# Designing a minibinder against an Xre/MbcA/ParS-like toxin-binding domain

One tyrosine stands out on this target patch, the only aromatic residue among small hydrophobic and charged neighbors. The target is an antitoxin Xre/MbcA/ParS-like toxin-binding domain-containing protein from unclassified Marinobacter, and the binder is a 69-residue minibinder.

Target sequence: MTTATQKNNEIDDRQVLGKAFCNAAETLGISRADAAGIIGRERTGVARDGIDPKSKAGELALMLIRVYRGLYAVVGGDQENMRHWVATDNQYFGQSPRQMIESCQGLVRVLMYLDAIRGKV

Starting binder sequence: PTELERTVAEVAADHHRAGLLDRVGTAELDAITERAILARMPGVSPDDLEDMKRAVMRALLLVVANEPQ

Computed backbone of the complex, before any changes:
Amino acid sequence: MTTATQKNNEIDDRQVLGKAFCNAAETLGISRADAAGIIGRERTGVARDGIDPKSKAGELALMLIRVYRGLYAVVGGDQENMRHWVATDNQYFGQSPRQMIESCQGLVRVLMYLDAIRGKV
Amino acid sequence: PTELERTVAEVAADHHRAGLLDRVGTAELDAITERAILARMPGVSPDDLEDMKRAVMRALLLVVANEPQ
Repeated sequence: MTTATQKNNEIDDRQVLGKAFCNAAETLGISRADAAGIIGRERTGVARDGIDPKSKAGELALMLIRVYRGLYAVVGGDQENMRHWVATDNQYFGQSPRQMIESCQGLVRVLMYLDAIRGKV
Repeated sequence: PTELERTVAEVAADHHRAGLLDRVGTAELDAITERAILARMPGVSPDDLEDMKRAVMRALLLVVANEPQ
């Protein structure tokens, strides 16, 4: 009972994180292949196996989800506006947020920028 | 529903309304969740506490996973 329940919970956690990540990426206008690359995974592996929340890929996936949620809060959930923001050069970064998120450092900078805009401390 | 299940649902709903998934990092969210559970169930076992924290996180992520496009 305990072992089977624990194993099922781990599978559910992976699949839930994977679905949340893919939904966030799609809403931001990031292809499945590019999104998987951002977290160091392959597209088919993410779809098949989900994402282990305790892995490095899981940490990166949560950061992208937070970017999505933070941007959603700023622009009110308009998908076109969110996709435009992600794709458009931003003077603060000197490049687009889309280019920024291709590295871990850039992803963190985008997240911190959105947190600052929302007045987080 | 059990006390554990009810508590998970209540904490997850509160966290969702507060936007905590997008406002704080994972370590801080873990700590806030633990405090919220313990405030409701101070006698909860350590094993149940960890299961409940995972369930709260899963519930928050399910909202994101199921958001309409």

The tyrosine is target Tyr68. Beside it, target Arg66, Arg69 and Arg118 supply positive charge, while Val16, Leu17 and Ala20 form a greasy strip bordered by Asp13 and Asn23. The binder lays helix 3 along that strip: its Leu61, Leu62, Val64 and Ala65 pack there, and its Arg54 and Arg58 pair with target Asp13. Binder loops carry Asp22 and Glu67 toward the target arginines.

Every structure and every effect on binding described here is computed, read from how a structure prediction model judges the interface, and not measured. Each design is compared with the baseline, the best design so far.

## L62F

Leu62, in helix 3 of the binder, packs on target Val16. This swap replaces it with a larger, aromatic side chain.

Taken on its own, L62F appears to disfavor binding strongly in the model, and the baseline stays as it was. The prediction no longer settles on a trustworthy placement of the binder, so there are no new contacts to read. Phe is probably too bulky for the space beside Val16.

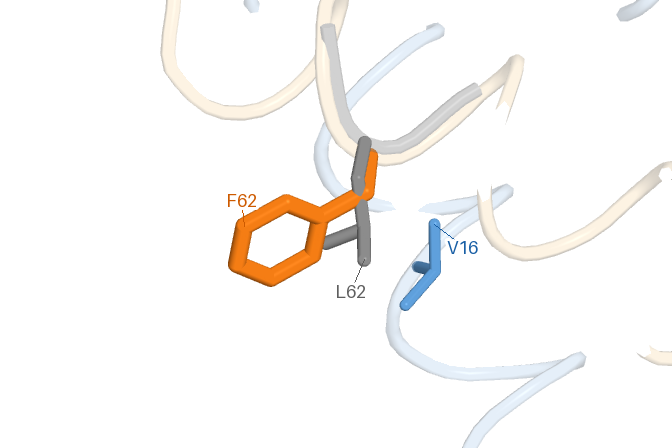
Close-up of L62F, with the old side chain in gray, the new one in orange and target Val16 in blue. Here and below, any dashes link polar atoms that lie close in one sampled model; the discussion ignores those that don't recur across predictions.

## A65L

Ala65 sits in helix 3 against target Lys19 and Ala20. The swap to Leu keeps the position hydrophobic but adds bulk.

A65L is expected to weaken binding greatly, so Ala65 remains in the baseline. The modelled complex loses its reliable arrangement. A likely reason is size: a small residue facing target Ala20 may leave little room for a larger one.

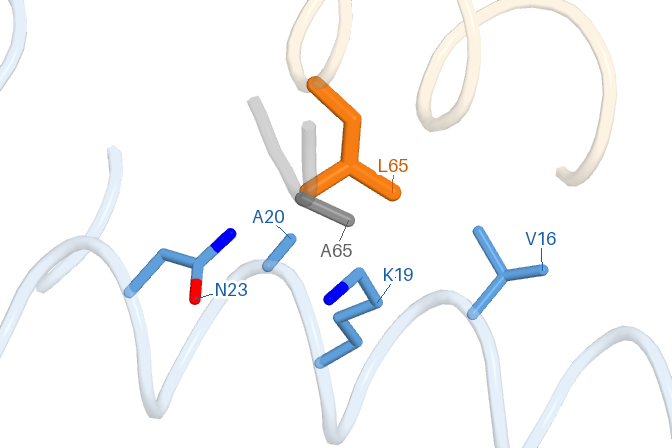
Close-up of A65L, with target Val16, Lys19, Ala20 and Asn23.

## L21P

Leu21 lies in a binder loop and only grazes target Ile65 and Arg66. The swap puts a rigid proline there.

Binding of the binder after L21P is predicted to be far worse than that of the baseline, which is kept. No dependable pose emerges. The slight contacts of Leu21 do not explain so large an effect; proline's restriction of the loop backbone may.

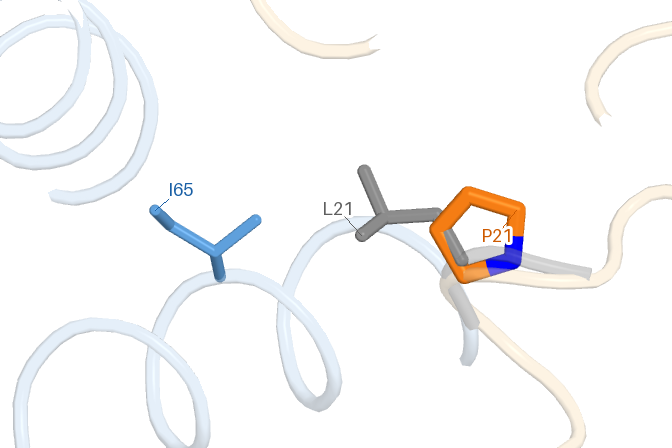
Close-up of L21P, laid onto the earlier design's pose, with target Ile65.

## Q69N

Gln69 is the binder's last residue. It hydrogen-bonds to target Asn23 and Thr27 and packs on Glu26. Asn carries the same amide on a shorter side chain.

Taken on its own, Q69N appears to favor binding in the model, and it is carried forward into the baseline. Asn69 keeps the hydrogen bond to Asn23, gains one to Glu26, and packs on Glu26 and Thr27. The shorter amide probably suits this polar corner a little better.

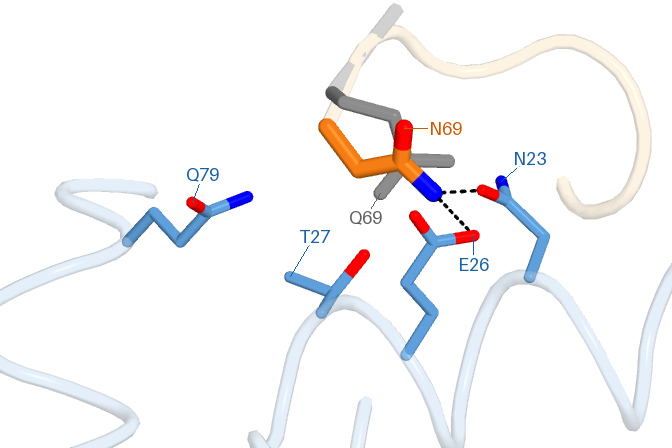
Close-up of Q69N, with target Asn23, Glu26, Thr27 and Gln79.

## R23Q + R58Y + L62V

Three swaps arrive together. Arg23, in a loop, lies against target Arg118, a neighbor of like charge. Arg58, in helix 3, forms a salt bridge with target Asp13 and packs on Val16, which Leu62 also touches.

R23Q + R58Y + L62V is expected to weaken binding greatly, and none of the three enters the baseline. The model finds no arrangement it trusts. Losing the positive charge opposite Asp13 may contribute, but the swaps cannot be separated.

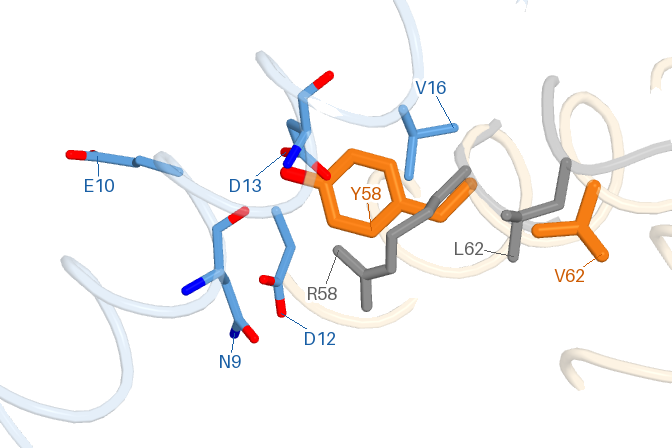
Close-up of R58Y and L62V, laid onto the earlier design's pose, with target Asn9, Glu10, Asp12, Asp13 and Val16.

## V64I

Val64, in helix 3, packs on target Ala20, Ile65, Tyr68 and Arg69, and its backbone hydrogen-bonds to Asn23. Ile adds one carbon to the side chain.

Binding of the binder after V64I is predicted to be far worse than that of the baseline, so Val64 stays. Ile64 keeps most of these contacts but loses Ile65. Nearby, the backbone hydrogen bond from Glu67 to Asn23 disappears, while Ala65 gains one to the same residue. These modest changes do not fully explain the size of the drop.

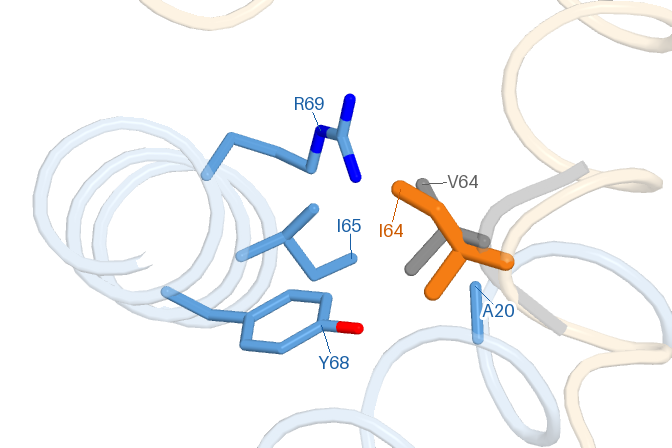
Close-up of V64I, with target Ala20, Ile65, Tyr68 and Arg69.

## L62Q

Leu62 again, still packed on target Val16. This swap offers a polar side chain of similar length.

Taken on its own, L62Q appears to disfavor binding in the model, and the baseline is unchanged. Gln62 still packs on Val16, but a polar amide is probably a poorer partner than Leu for a hydrophobic valine. Binder Arg54 also ends up near target Lys54, a like charge.

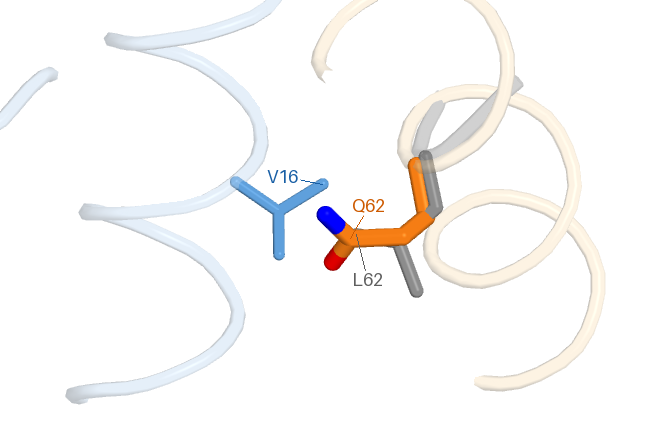
Close-up of L62Q, with target Val16.

## N69T

Asn69, now part of the baseline, hydrogen-bonds to target Asn23 and Glu26 and packs on Glu26 and Thr27. Thr is also small and polar, but has no amide.

N69T is expected to leave binding about as it is, and Asn69 is retained. Thr69 keeps only its packing on Glu26. The lost hydrogen bonds would suggest a penalty, so the contacts do not account for this neutral result.

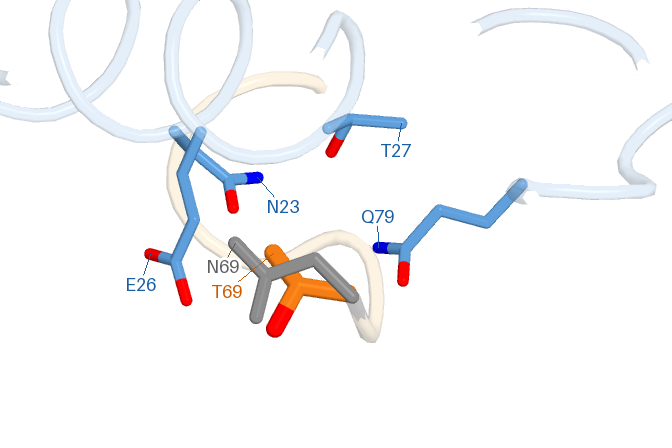
Close-up of N69T, with target Asn23, Glu26, Thr27 and Gln79.

## A27P + R54Q + V64I

V64I returns with two companions. Ala27, in helix 2, has no steady target contact; Arg54 forms a salt bridge with target Asp13; Val64 packs on Ala20, Ile65, Tyr68 and Arg69.

Binding of the binder after A27P + R54Q + V64I is predicted to be far better than that of the baseline, and all three swaps are carried forward. Ile64 now keeps every contact Val64 had, while Gln54 only skims Asp13 and Lys54. Elsewhere, Leu21 packs on Arg69, Thr26 on Arg66 and Met57 on Leu62. The gain belongs to the combination: V64I alone looks harmful in the earlier background, and the other two are never tested separately.

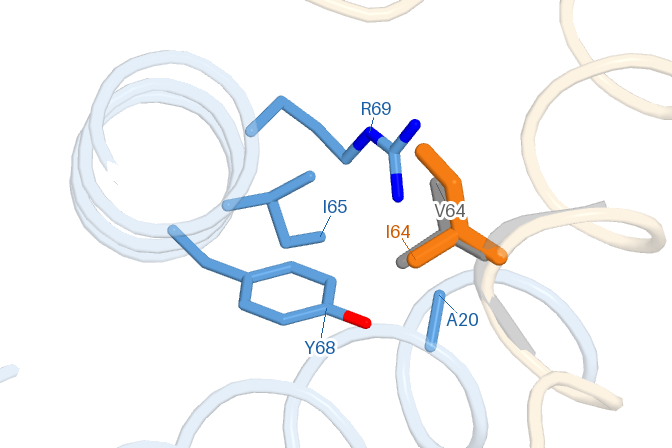
Close-up of V64I in the triple swap, with target Ala20, Ile65, Tyr68 and Arg69.

## L61R

Leu61, in helix 3, packs on target Leu17 and Ala20. The swap brings in a long, positively charged side chain.

Taken on its own, L61R appears to disfavor binding strongly in the model, and Leu61 stays. The complex has no reliable predicted pose. A charge facing these hydrophobic residues is probably costly.

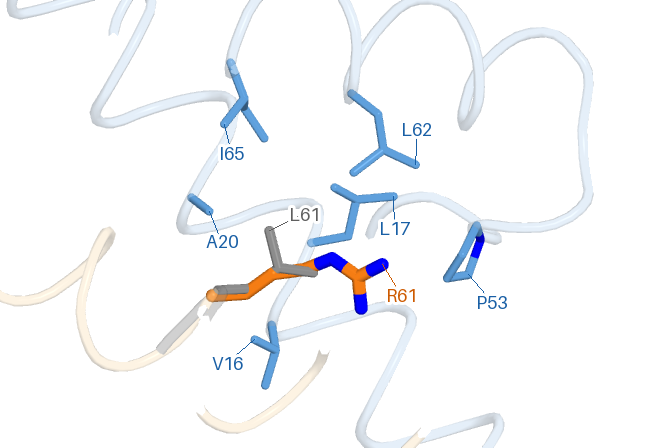
Close-up of L61R, laid onto the earlier design's pose, with target Val16, Leu17, Ala20, Pro53, Leu62 and Ile65.

## D51E

Asp51, in helix 3, makes no steady target contact. Glu keeps the negative charge and lengthens the side chain.

D51E is expected to improve binding, and it joins the baseline. Glu51 now packs on target Met1, probably because of its extra length. Val24 and Ala65 also gain backbone hydrogen bonds, to Arg66 and Lys19, and Leu61 reaches Leu62, though Ile64 loses Ile65.

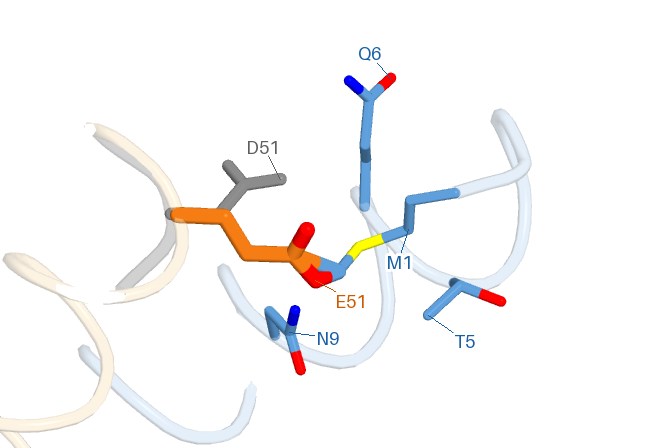
Close-up of D51E, with target Met1, Thr5, Gln6 and Asn9.

## D47A

Asp47 lies earlier in helix 3, without steady target contact. The swap removes its charge.

Binding of the binder after D47A is predicted to be about on par with that of the baseline, which keeps Asp47. Ala47 touches nothing on the target either, which fits the neutral result, although Ala65 loses its backbone hydrogen bond to Lys19.

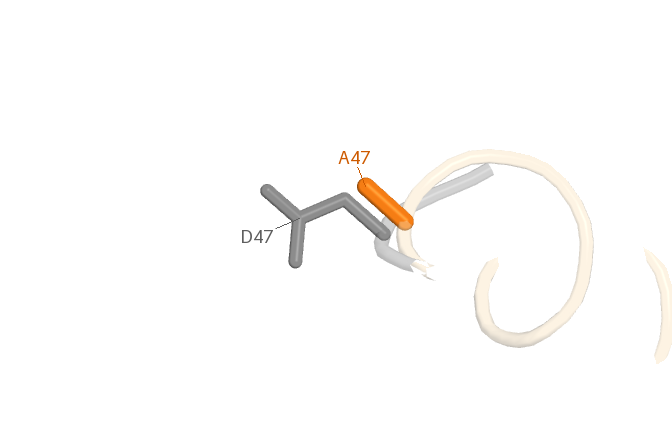
Close-up of D47A, with no target residue close enough to be drawn.

## A65Y

Ala65 packs on target Lys19 and Ala20, and its backbone hydrogen-bonds to Lys19. Tyr is far larger, and aromatic.

Taken on its own, A65Y appears to disfavor binding strongly in the model, so Ala65 is kept. Tyr65 adds Asn23 to its packing but loses the backbone hydrogen bond. Around it, Met57 and Leu61 both lose Leu62, and Ile64 trades Ala20 for Ile65. The bulky ring probably disturbs the neighboring packing.

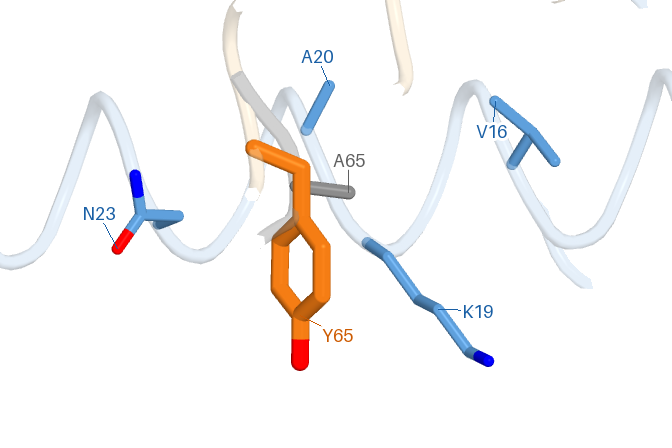
Close-up of A65Y, with target Val16, Lys19, Ala20 and Asn23.

## R23K

Arg23 now forms a salt bridge with target Asp115 while sitting near the like charges of Arg118 and Lys120. Lys preserves the positive charge.

R23K is expected to leave binding about as it is, and the baseline keeps Arg23. Lys23 makes only slight contact with Arg66. Losing the salt bridge and easing the repulsion may roughly cancel.

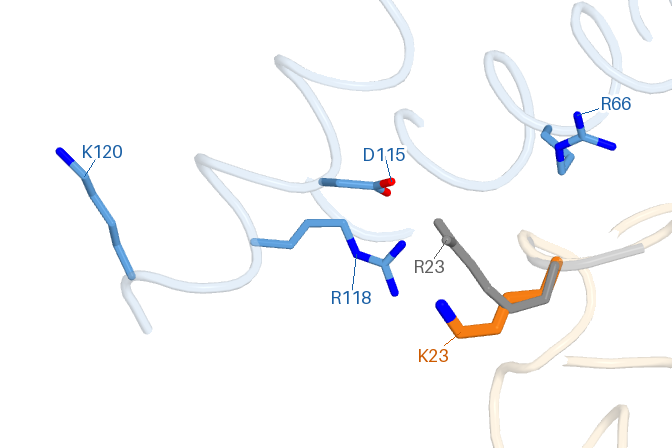
Close-up of R23K, with target Arg66, Asp115, Arg118 and Lys120.

## D22A + L62M + E67N

Three swaps come together once more. Asp22 packs on target Arg69 and forms salt bridges with Arg118 and Lys120. Leu62 packs on Val16. Glu67 forms a salt bridge with Arg69, hydrogen-bonds to Tyr68, and makes a backbone hydrogen bond to Asn23.

Binding of the binder after D22A + L62M + E67N is predicted to be worse than that of the baseline, which stays intact. Ala22 still packs on Arg69 and Met62 on Val16, but Asn67 has no steady contact, and Asn69 loses its hydrogen bond to Asn23. The loss of two negative charges facing basic residues is a plausible cause, though no single swap can be blamed.

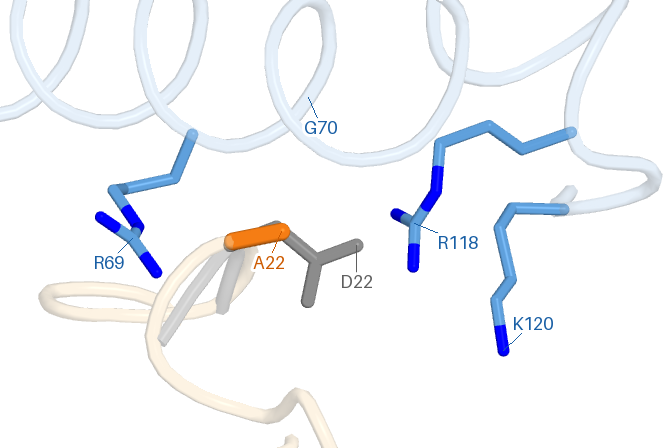
Close-up of D22A, with target Arg69, Gly70, Arg118 and Lys120.

## L61G

Leu61 packs on target Leu17, Ala20 and Leu62. Gly removes the side chain entirely.

Taken on its own, L61G appears to disfavor binding strongly in the model, and Leu61 stays in the baseline. No trusted pose remains. The missing hydrophobic side chain is the likely reason, perhaps along with glycine's flexibility within a helix.

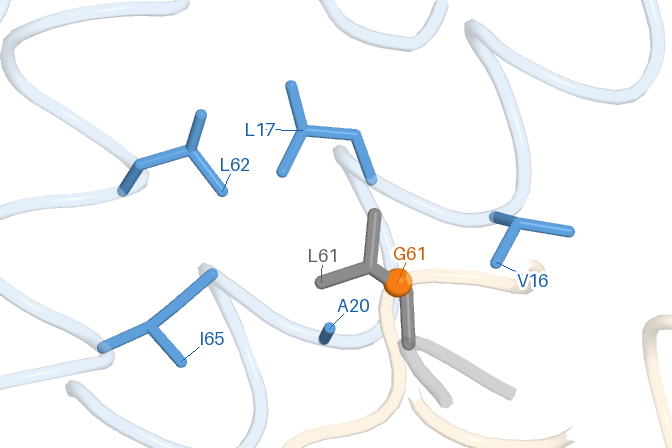
Close-up of L61G, with target Val16, Leu17, Ala20, Leu62 and Ile65.

## The overall best design

The best design carries Q69N, A27P, R54Q, V64I and D51E, and is predicted to bind far better than the start.

Final binder sequence: PTELERTVAEVAADHHRAGLLDRVGTPELDAITERAILARMPGVSPDDLEEMKQAVMRALLLVIANEPN

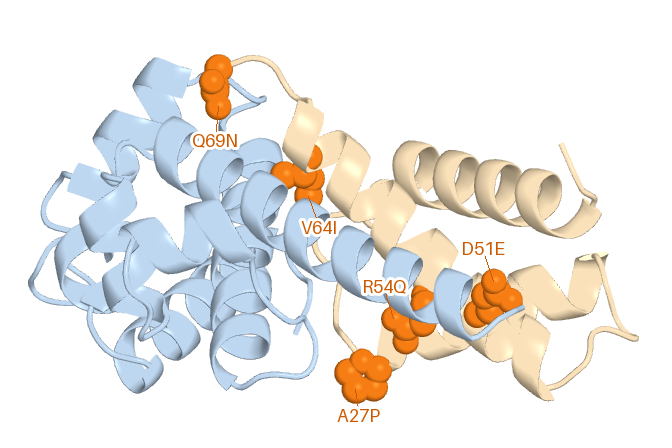
The whole final complex, target in pale blue and binder in pale orange, with side chains that differ from the start shown as orange spheres.

## What this target wants from a binder

The predictions favor a helix that sets hydrophobic side chains against target Val16, Leu17, Ala20 and Leu62. Position 61 calls for Leu: neither a charge nor an empty space is tolerated. Position 62 also favors Leu, since Phe and Gln both do worse alone, and Val and Met appear only in losing combinations. Position 65 should stay small, as Leu and Tyr are both strongly disfavored.

Position 64 needs a branched hydrophobic residue, but the choice between Val and Ile depends on the rest of the binder. At position 51, Glu is favored over Asp. Position 69 suits a short polar residue, with Asn ahead of Gln and about level with Thr.

Around target Tyr68, Arg69, Arg118 and Lys120, acidic Asp22 and Glu67 look well matched, though they are tested only together. Arg58 opposite Asp13 is likewise a sensible but unisolated choice. Position 23 accepts Arg or Lys, and position 47 tolerates loss of its charge. What to avoid is bulk at 65, polarity or charge in the hydrophobic strip, and proline at loop position 21.